# A nanobody against a DUF2946 protein: reading the interface swap by swap

## The starting design on its target

The starting design was a 120-residue nanobody (VHH) set against a DUF2946 domain-containing protein from Aquaspirillaceae, with its binding loops spread across helices, strands and loops of the target.

Target sequence, possibly one domain of the protein: MDDSVRAAMAKWPNVPDVFGWLRLDGRGQWWIQDERLSHPAMIEFIQRNYAQDRQGRAFFQNGPQRVFVQCDVSPYVVRYQHGDWRLHDGEAVFWIGGVFLTAEGMLLLDVNRGKLAVVDDRDLTAVLALLHDQERRPLDDDNWVRWLDGTSTLFMTYRPPQPHLPVQLATLANLHEQFHLKVQPEPEAE

Starting binder: QLQLVESGGGLVQAGGSLRLSCTASGFYFGMGWFRQGPGKEREFVASINVLVSDTYYADSVKGRFTISRDNAKNTLYLQMNSLKSEDTAVYYCAAGLLTYTDDEESFDYWGKGTRVTVSS

The predicted pose of the binder on its target:
């Protein structure tokens, strides 16, 4: 959190929270009221001042003001490039503890012990190449269908010597509940 | 890269009114007005939070000046009423990342200014 943000919080206490203005999509792109935000300095400012409250609502702290974020998928998006994993806010991934795949083909990870991150779809082909069956055969149409039916198991190997991780069939709604996320934040009831 | 162009300055009698405009070439989270009188340092006048239209004023202008913004035109306004001779200054439009600030150093982009002269 920036020093100028902390100073402004001390000077202007009691400002209203903002909802419905800021959105994060599944590629880690920011949107203000349906217009893509492309200004690098503004994006970097948002990402340096990004946090989550006790109810699992993501927000951007702009001085004293919390600007709550509507997340299309998850409050985190991860890129995978050349064997390295990095969150959309620049945080390095040091641990992957869970792998989740939806029937629609969306891949999500538990990173850094409790951050649910969706894999950017531009990296999906490269990440799917890390999947294999129990016999270390790469993902193909046959083992995909059997995994969907529950008759086979898929694994992801991400960083030896770390253990390979079973791929879990999940729905986005169940993952949001499991990770205590409110990706469509609303003001608290009185 | 963001361009700010002020207009609407001029000569006005004490007690009169004047409306300044500032056209912006893009979007920022906070916008405001500063002024620099003869022989003085530049001082804060008013600011607006672009996201929710909250406003903040220097004590010397509170109740007399009103800041507002037209989102469709990317235009910032300063309505100045009950003008006094001490309001004589060059008025500058500014834009920055913080939604709430009166600190000159928090603003990244500045216009060239428009001159307001209040005669008695």
């Amino acid at each position: 959190m920036d020093d100028s943000v902390r100073a402004a919080m001390a000077k202007w206490p009691n400002v209203p929270d903002v909802f419905g203005w800021l959105r994060l999509d599944g590629r880690g792109q920011w949107w203000i009221q349906d217009e893509r935000l492309s200004h690098p300095a503004m994006i970097e400012f948002i990402q340096r001042n990004y946090a989550q409250d006790r109810q699992g609502r993501a927000f951007f702290q702009n001085g004293p003001q919390r600007v709550f974020v509507q997340c299309d998928v998850s409050p985190y998006v991860v890129r995978y490039q050349h064997g390295d994993w990095r969150l959309h806010d620049g945080e390095a991934v040091f641990w992957i503890g869970g792998v989740f795949l939806t029937a629609e083909g969306m891949l999500l990870l538990d990173v850094n012990r409790g951050k649910l991150a969706v894999v950017d779809d531009r990296d999906l082909t490269a990440v799917l190449a890390l999947l294999h069956d129990q016999e270390r055969r790469p993902l193909d149409d046959d083992n995909w269908v059997r995994w969907l039916d529950g008759t086979s198991t898929l694994f992801m190997t991400y960083r030896p010597p770390q253990p390979h991780l079973p791929v879990q069939l999940a729905t986005l709604a169940n993952l949001h509940e499991q990770f205590h996320l409110k990706v469509q934040p609303e003001p608290e009831a009185e | 890269q963001l361009q700010l162009v002020e207009s609407g300055g001029g000569l006005v009698q004490a007690g009169g009114s004047l409306r300044l405009s500032c056209t912006a070439s893009g979007f920022y989270f906070g916008m405001g007005w500063f002024r620099q009188g003869p022989g003085k340092e530049r001082e804060f006048v008013a600011s607006i939070n672009v996201l929710v239209s909250d406003t903040y004023y220097a004590d010397s202008v509170k109740g007399r000046f009103t800041i507002s913004r037209d989102n469709a035109k990317n235009t910032l306004y300063l309505q100045m009423n009950s003008l006094k001779s001490e309001d004589t200054a060059v008025y500058y439009c500014a834009a920055g990342l913080l939604t709430y600030t009166d600190d000159e150093e928090s603003f990244d982009y500045w216009g060239k200014g428009t001159r307001v002269t209040v005669s008695s």

All structures and outcomes here were predicted rather than measured, and real binding may differ. Numbering runs sequentially along each chain and follows no antibody scheme.

One side of the site was a hydrophobic patch around target Met42. Binder Phe27 lay against target Ile32 and Met42, binder Phe29 against target Met42, Ile46 and Phe60, and binder Leu97 against target Met42 and Phe45. On the other side, binder Tyr56, Tyr100 and Asp102 gathered around target Trp12, and Asp102 formed a salt bridge with target Lys11. Binder Asn49 hydrogen-bonded to target Gln65, while binder Leu97 and Thr99 made backbone hydrogen bonds with target Asn62.

Each trial made a pair of swaps in the best binder so far, called the baseline, so each outcome belonged to the pair.

## The hydrophobic patch and the surroundings of target Trp12

In trial 1, the predicted interaction between the target and the F29L, Y100T variant suffered. Binder Phe29 had sat in the hydrophobic patch, and Tyr100 had rested on target Trp12, Val15, Pro64 and Gln65. The variant could not be placed reliably, so its contacts were unknown. Both swaps traded an aromatic ring for a smaller side chain, probably giving up packing surface.

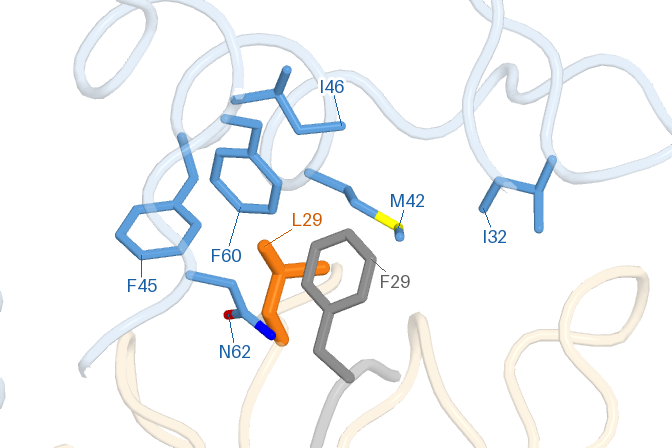
F29L near target Met42, Ile46 and Phe60, with the old side chain in gray, the new one in orange and target residues in blue. These views use one predicted model apiece and draw its polar contacts as dashes; the text follows the consensus of the predictions, so the two can differ.

With L97Y and Y100F applied in trial 2, predicted binding was greatly reduced, and no dependable arrangement of the complex emerged. Binder position 97 gained a bulky ring with a polar tip where leucine had fitted against target Met42 and Phe45, while position 100 kept its ring but lost its hydroxyl. Either change could have been responsible.

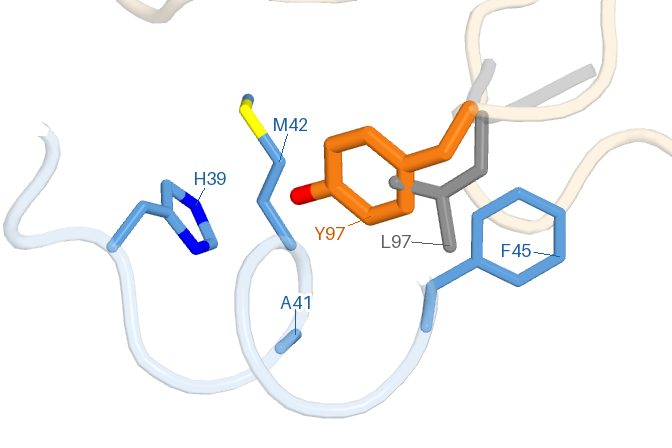
L97Y beside target His39, Ala41, Met42 and Phe45.

Trial 3, F27I with Y56A, was a large gain for predicted binding. Binder Ile27 only grazed target Ile32, Glu35 and Met42, and Ala56 hardly reached target Trp12, so both packed less than the rings they replaced. Elsewhere, binder Phe29 gained packing on target Trp21, Asp102 settled against target Lys11, and binder Tyr109 hydrogen-bonded to target His39. The smaller side chains may have let other residues seat more closely. This variant became the baseline.

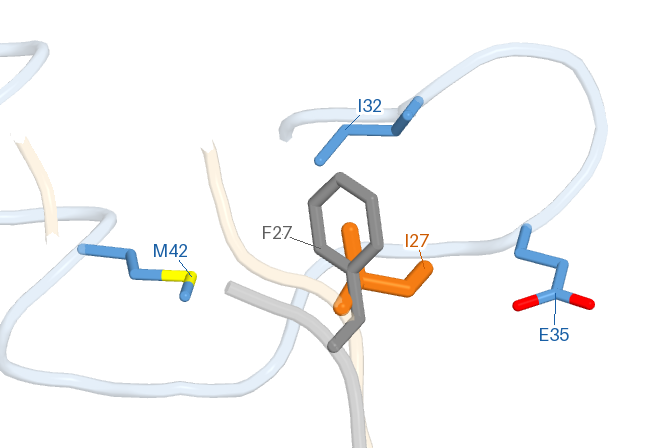
F27I with target Ile32, Glu35 and Met42.

## The binder's third loop and position 27

Where L97F and F107Y were made in trial 4, the binder's computed affinity slipped. Binder Phe97 kept the leucine's contacts with target Met42, Phe45 and Asn62 and also reached target Ala41. Binder position 107 had no consistent contact with the target before or after. The contacts did not explain the loss, a reminder that touching more of a target need not mean fitting it better.

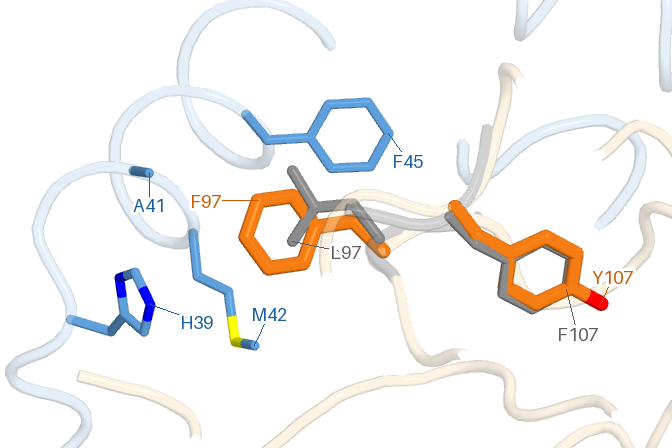
L97F and F107Y, shown with target Ala41, Met42 and Phe45.

The predicted verdict on trial 5, I27F with S106E, was sharply reduced binding. The restored binder Phe27 lay against target Trp21, Ile32 and Met42, while Glu106, like the serine before it, only brushed target Ser4. Binder Phe29 lost its packing with target Trp21 and Ile46, and binder Thr99 exchanged a hydrogen bond to target Gln65 for one to the backbone of target Asn62. In this background, the shifts may have cost more than the ring supplied.

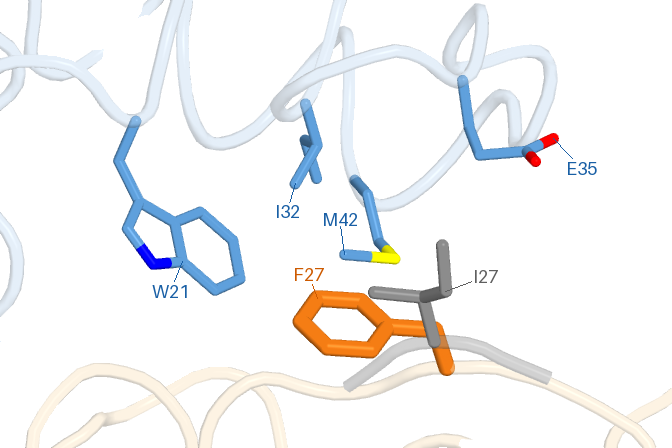
I27F among target Trp21, Ile32, Glu35 and Met42.

For the binder carrying D102G and D103G in trial 6, modelled association with the target was strongly disfavored relative to the baseline. Binder Asp102 had paired with target Lys11 and leaned on target Trp12, whereas Asp103 had scarcely met target Ser4. The variant's position was uncertain. Glycine cannot form that salt bridge, and adjacent glycines make a loop more flexible, so both lost charge pairing and lost loop shape were plausible causes.

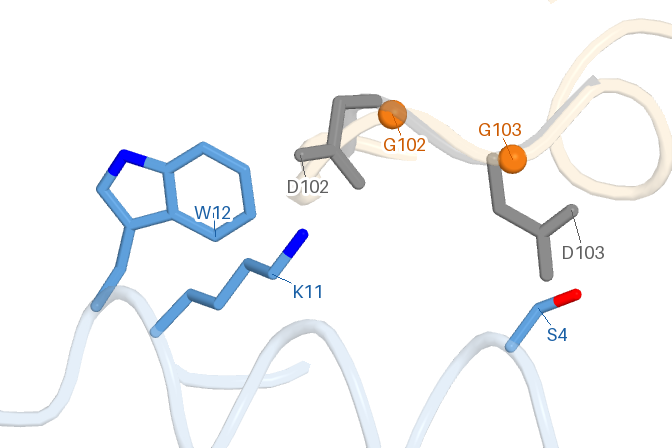
D102G and D103G laid onto the earlier design's pose, with target Ser4, Lys11 and Trp12.

## Target Gln65 and the N-terminal helix

In trial 7, the computed interaction between the target and the N49D, L98Q variant suffered badly, and its geometry could not be trusted. Binder Asn49 had hydrogen-bonded to target Gln65, and Leu98 had covered target Ser4 and Val5. Aspartate replaced a neutral amide with a charged group that cannot donate a hydrogen bond, and glutamine made a nonpolar side chain polar. Both would probably be harder to bury away from water.

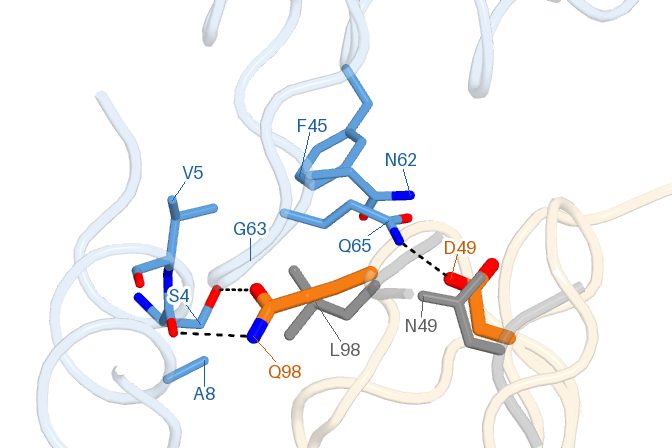
L98Q and N49D with target Ser4, Val5, Asn62 and Gln65.

With A56Y and G96S applied in trial 8, binding was predicted to be enhanced. Binder Tyr56 packed against target Lys11 and Trp12, where alanine had offered almost nothing; a flat ring suits both an indole and the hydrocarbon stem of a lysine. Binder position 96 made no lasting target contact as either residue, although serine may have restrained the base of the third loop. Both swaps entered the baseline, which now differed from the start by F27I and G96S.

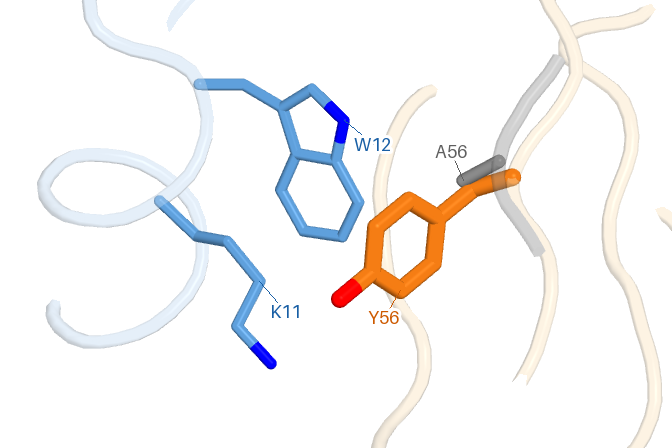
A56Y next to target Lys11 and Trp12.

## The target's Met42 helix and the Lys11 salt bridge

Trial 9, L97F with S106D, was a loss for predicted binding. Binder Phe97 again added target Ala41 to the leucine's contacts, and Asp106, like serine, only skimmed target Ser4. Binder Ile27 gained packing on target Ile32, but Leu98 lost its contact with target Val5. All the aromatic replacements of binder Leu97 had fared worse, suggesting that this helix surface suited a smaller aliphatic side chain, though none was tested alone.

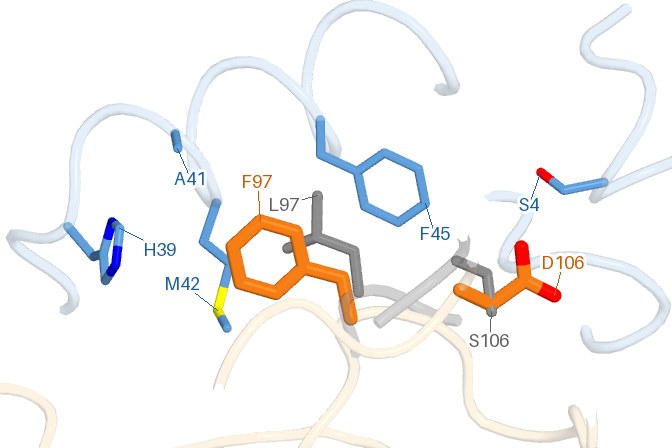
L97F and S106D with target Ser4, Ala41, Met42 and Phe45.

Where I27H and D102E were made in trial 10, expected affinity slipped. Binder Ile27 had only grazed target Met42, whereas His27 lay against target Ile32, Glu35 and Met42 and hydrogen-bonded to that glutamate. Binder Glu102 kept the salt bridge to target Lys11 but no longer rested on target Trp12. Binder Tyr56 also lost its packing with target Lys11, while binder Leu2 reached target His39. The longer acid may have disturbed the cluster around target Trp12 enough to outweigh the new contacts.

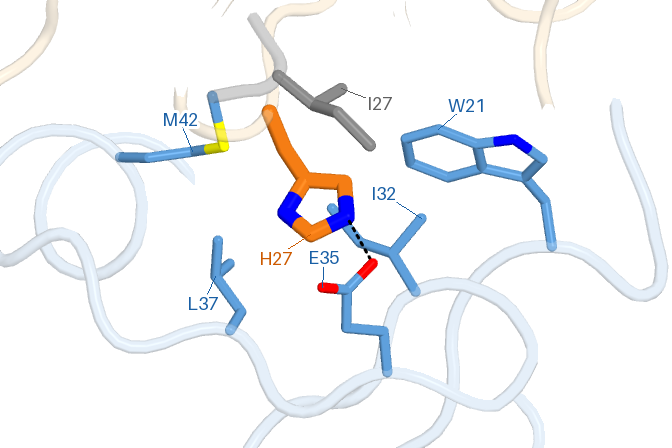
I27H with target Ile32, Glu35 and Met42.

## Binder positions 100 to 103, with positions 27 and 56

The computed verdict on trial 11, Y100D with D103S, was greatly reduced binding. Binder Tyr100 had spanned target Trp12, Val15, Pro64 and Gln65, and in this baseline Asp103 had rested on target Ser4. No reliable placement was obtained for the variant. A short, charged aspartate was probably a poor substitute for a broad ring on that largely nonpolar surface.

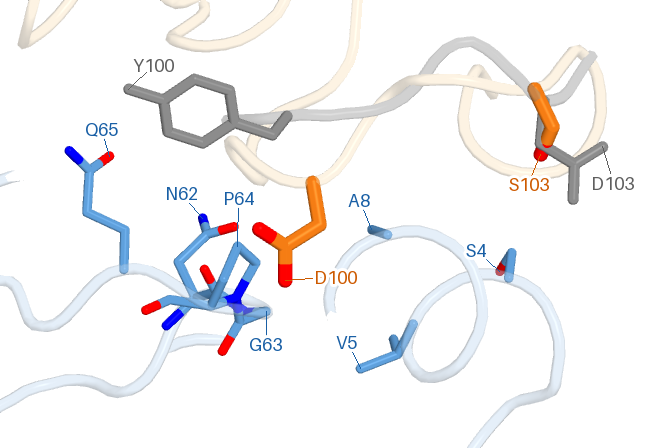
Y100D and D103S overlaid on the earlier design's pose, with target Ser4, Pro64 and Gln65.

For the binder carrying I27L and T101R in trial 12, predicted association fell far below the baseline's. Binder Ile27 had made only glancing contact with target Met42, as had Thr101 with target Trp12, yet the variant had no well-defined position. Those light contacts did not account for the drop. One possibility was that the long, positive arginine sat poorly near target Lys11.

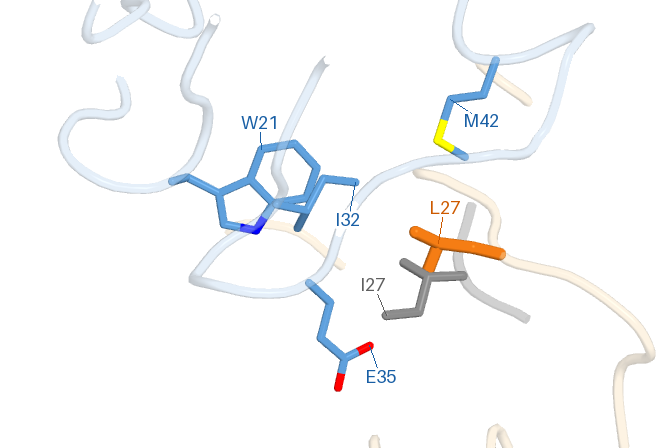
I27L near target Trp21, Ile32 and Met42.

In trial 13, the modelled interaction between the target and the Y56F, Y100K variant suffered heavily, leaving the new contacts undetermined. Phenylalanine retained the ring that binder Tyr56 had laid against target Lys11 and Trp12. Lysine at binder position 100 was the more drastic change, replacing the ring beside target Trp12 and Val15 with a flexible, charged chain. It was the likelier cause, since every variant lacking Tyr100 had fared worse.

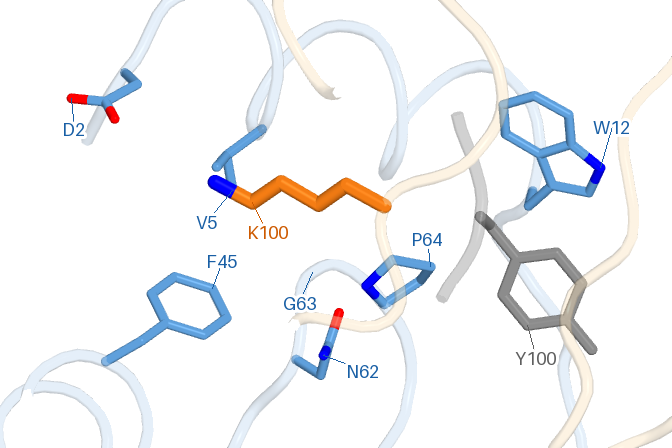
Y100K placed on the earlier design's pose, with target Trp12, Asn62 and Pro64.

With I27F and D103L applied in trial 14, binding was expected to be enhanced. Binder Phe27 packed against target Trp21, Ile32 and Met42, where isoleucine had barely reached the methionine. Binder Leu103 only brushed target Ser4 and Ala7, in place of the aspartate's firmer contact with Ser4. Because I27F had also been part of the large loss in trial 5, the ring alone could not be credited: the partner swap, or the presence of binder Tyr56 and Ser96, probably mattered. Both swaps were carried into the baseline.

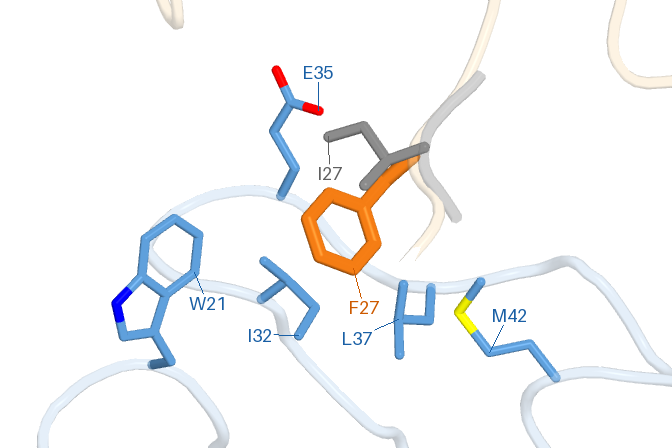
I27F with target Trp21, Ile32, Leu37 and Met42.

## The binder's first and second loops on the target strands

Trial 15, N49D with V52T, was a large loss for predicted binding. Binder Asp49 kept the hydrogen bond to target Gln65, and Thr52 lay on target Val18 where valine had lain on target Pro16. Binder Phe27 lost target Trp21, binder Tyr28 lost its hydrogen bond to target His39, and binder Leu51 shifted from target Val18 to Ile32, while binder Phe29 gained target Phe45. Added charge and polarity in the second loop may have unsettled the wider fit.

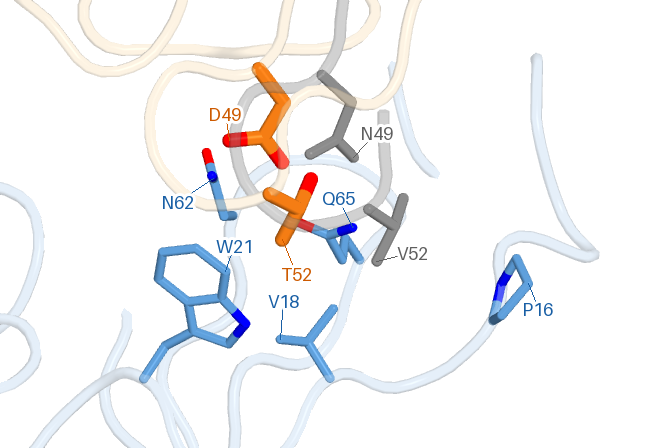
V52T and N49D with target Pro16, Val18 and Gln65.

Where F29R and V50N were made in trial 16, computed affinity fell steeply, and the complex could not be modelled with confidence. Binder Phe29 had nestled among target Ile32, Met42 and Phe60, and Val50 had lightly touched target Trp21. These nonpolar partners offered no countercharge for arginine, which probably made it costly to bury.

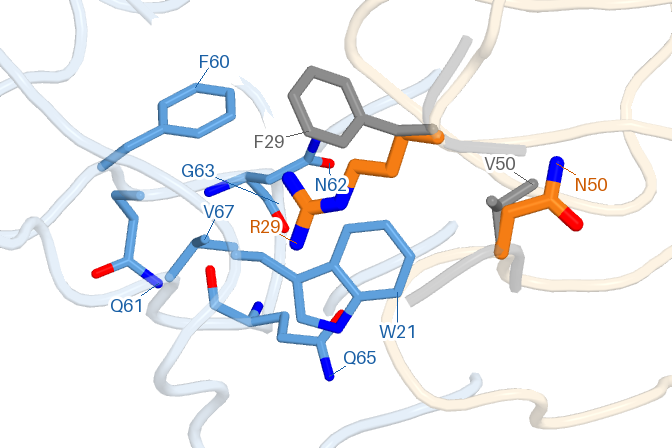
F29R and V50N superimposed on the earlier design's pose, with target Trp21, Phe60 and Asn62.

The modelled verdict on trial 17, N49T with L98S, was much weaker binding, with no trustworthy placement of the variant. Binder Asn49 had hydrogen-bonded to target Gln65, and in this baseline Leu98 had lain against target Ser4 and Phe45. Threonine may have been too short to keep the bond, and serine too small and polar to replace the leucine. As in trial 7, the two effects could not be separated.

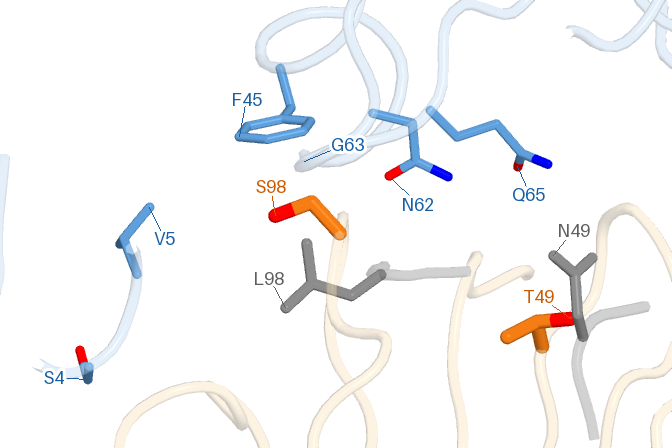
L98S and N49T with target Ser4, Phe45 and Gln65.

For the binder carrying F29L and E105Y in trial 18, predicted association was disfavored relative to the baseline. Binder Leu29 kept target Met42 and reached target Trp21, but gave up target Ile32 and Phe60. Binder Tyr105 rested on target Ser4, which glutamate had only grazed. Binder Phe27 gained target Leu37 and His39, and Leu97 gained target Ala41, but binder Tyr28 lost its contacts with target His39 and Met42. As in trial 1, leucine seemed an incomplete substitute for the ring.

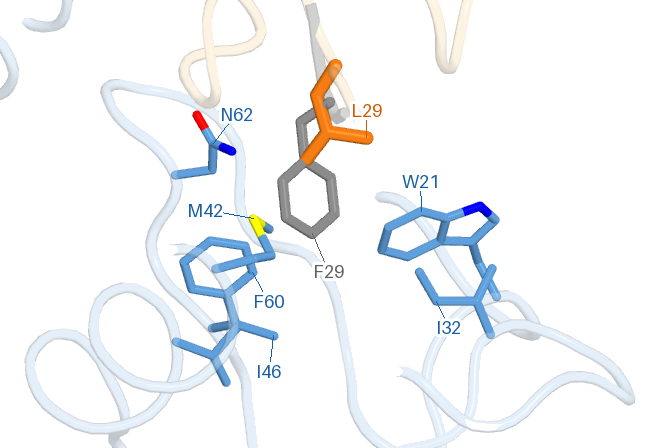
F29L among target Trp21, Ile32, Met42 and Phe60.

## The whole interface

The best design of the series was the variant from trial 14, predicted to bind far better than the start.

Final binder: QLQLVESGGGLVQAGGSLRLSCTASGFYFGMGWFRQGPGKEREFVASINVLVSDTYYADSVKGRFTISRDNAKNTLYLQMNSLKSEDTAVYYCAASLLTYTDLEESFDYWGKGTRVTVSS

Binder positions 27 and 56 had returned to their starting residues, leaving G96S and D103L as the only differences. Ser96 had no steady contact with the target and Leu103 only a marginal one, so their direct contacts did not explain the improvement. They may have acted through the shape or charge of the third loop.

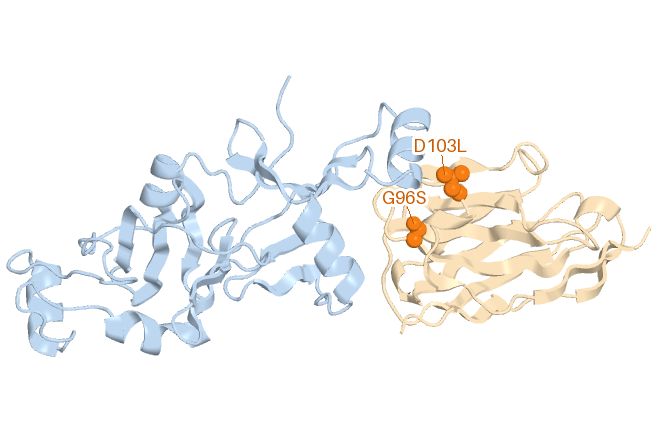
The final complex, with the target in pale blue, the binder in pale orange and the side chains changed by G96S and D103L as orange spheres.

Within the limits of paired swaps, the predictions favored a binder that covered the patch around target Met42 with phenylalanine at position 29 and leucine at 97, and kept Leu98 against target Ser4 and Phe45. Around target Trp12 they favored binder Tyr100 and a short acid, Asp102, paired with target Lys11. They also favored a neutral amide, binder Asn49, facing target Gln65. In the best design, binder Leu97 and Thr99 hydrogen-bonded to target Asn62, and binder Tyr28 and Tyr109 to target His39. Rings at binder positions 27 and 56 packed well but were not indispensable, and Ser96 with Leu103 was preferred to the starting pair.

The predictions disfavored binders that replaced Tyr100, put a ring at 97, made 29 smaller or charged, made 98 polar, exchanged Asn49 for aspartate or threonine, or lengthened or removed the acid at 102. Extra contacts elsewhere did not make up for such changes.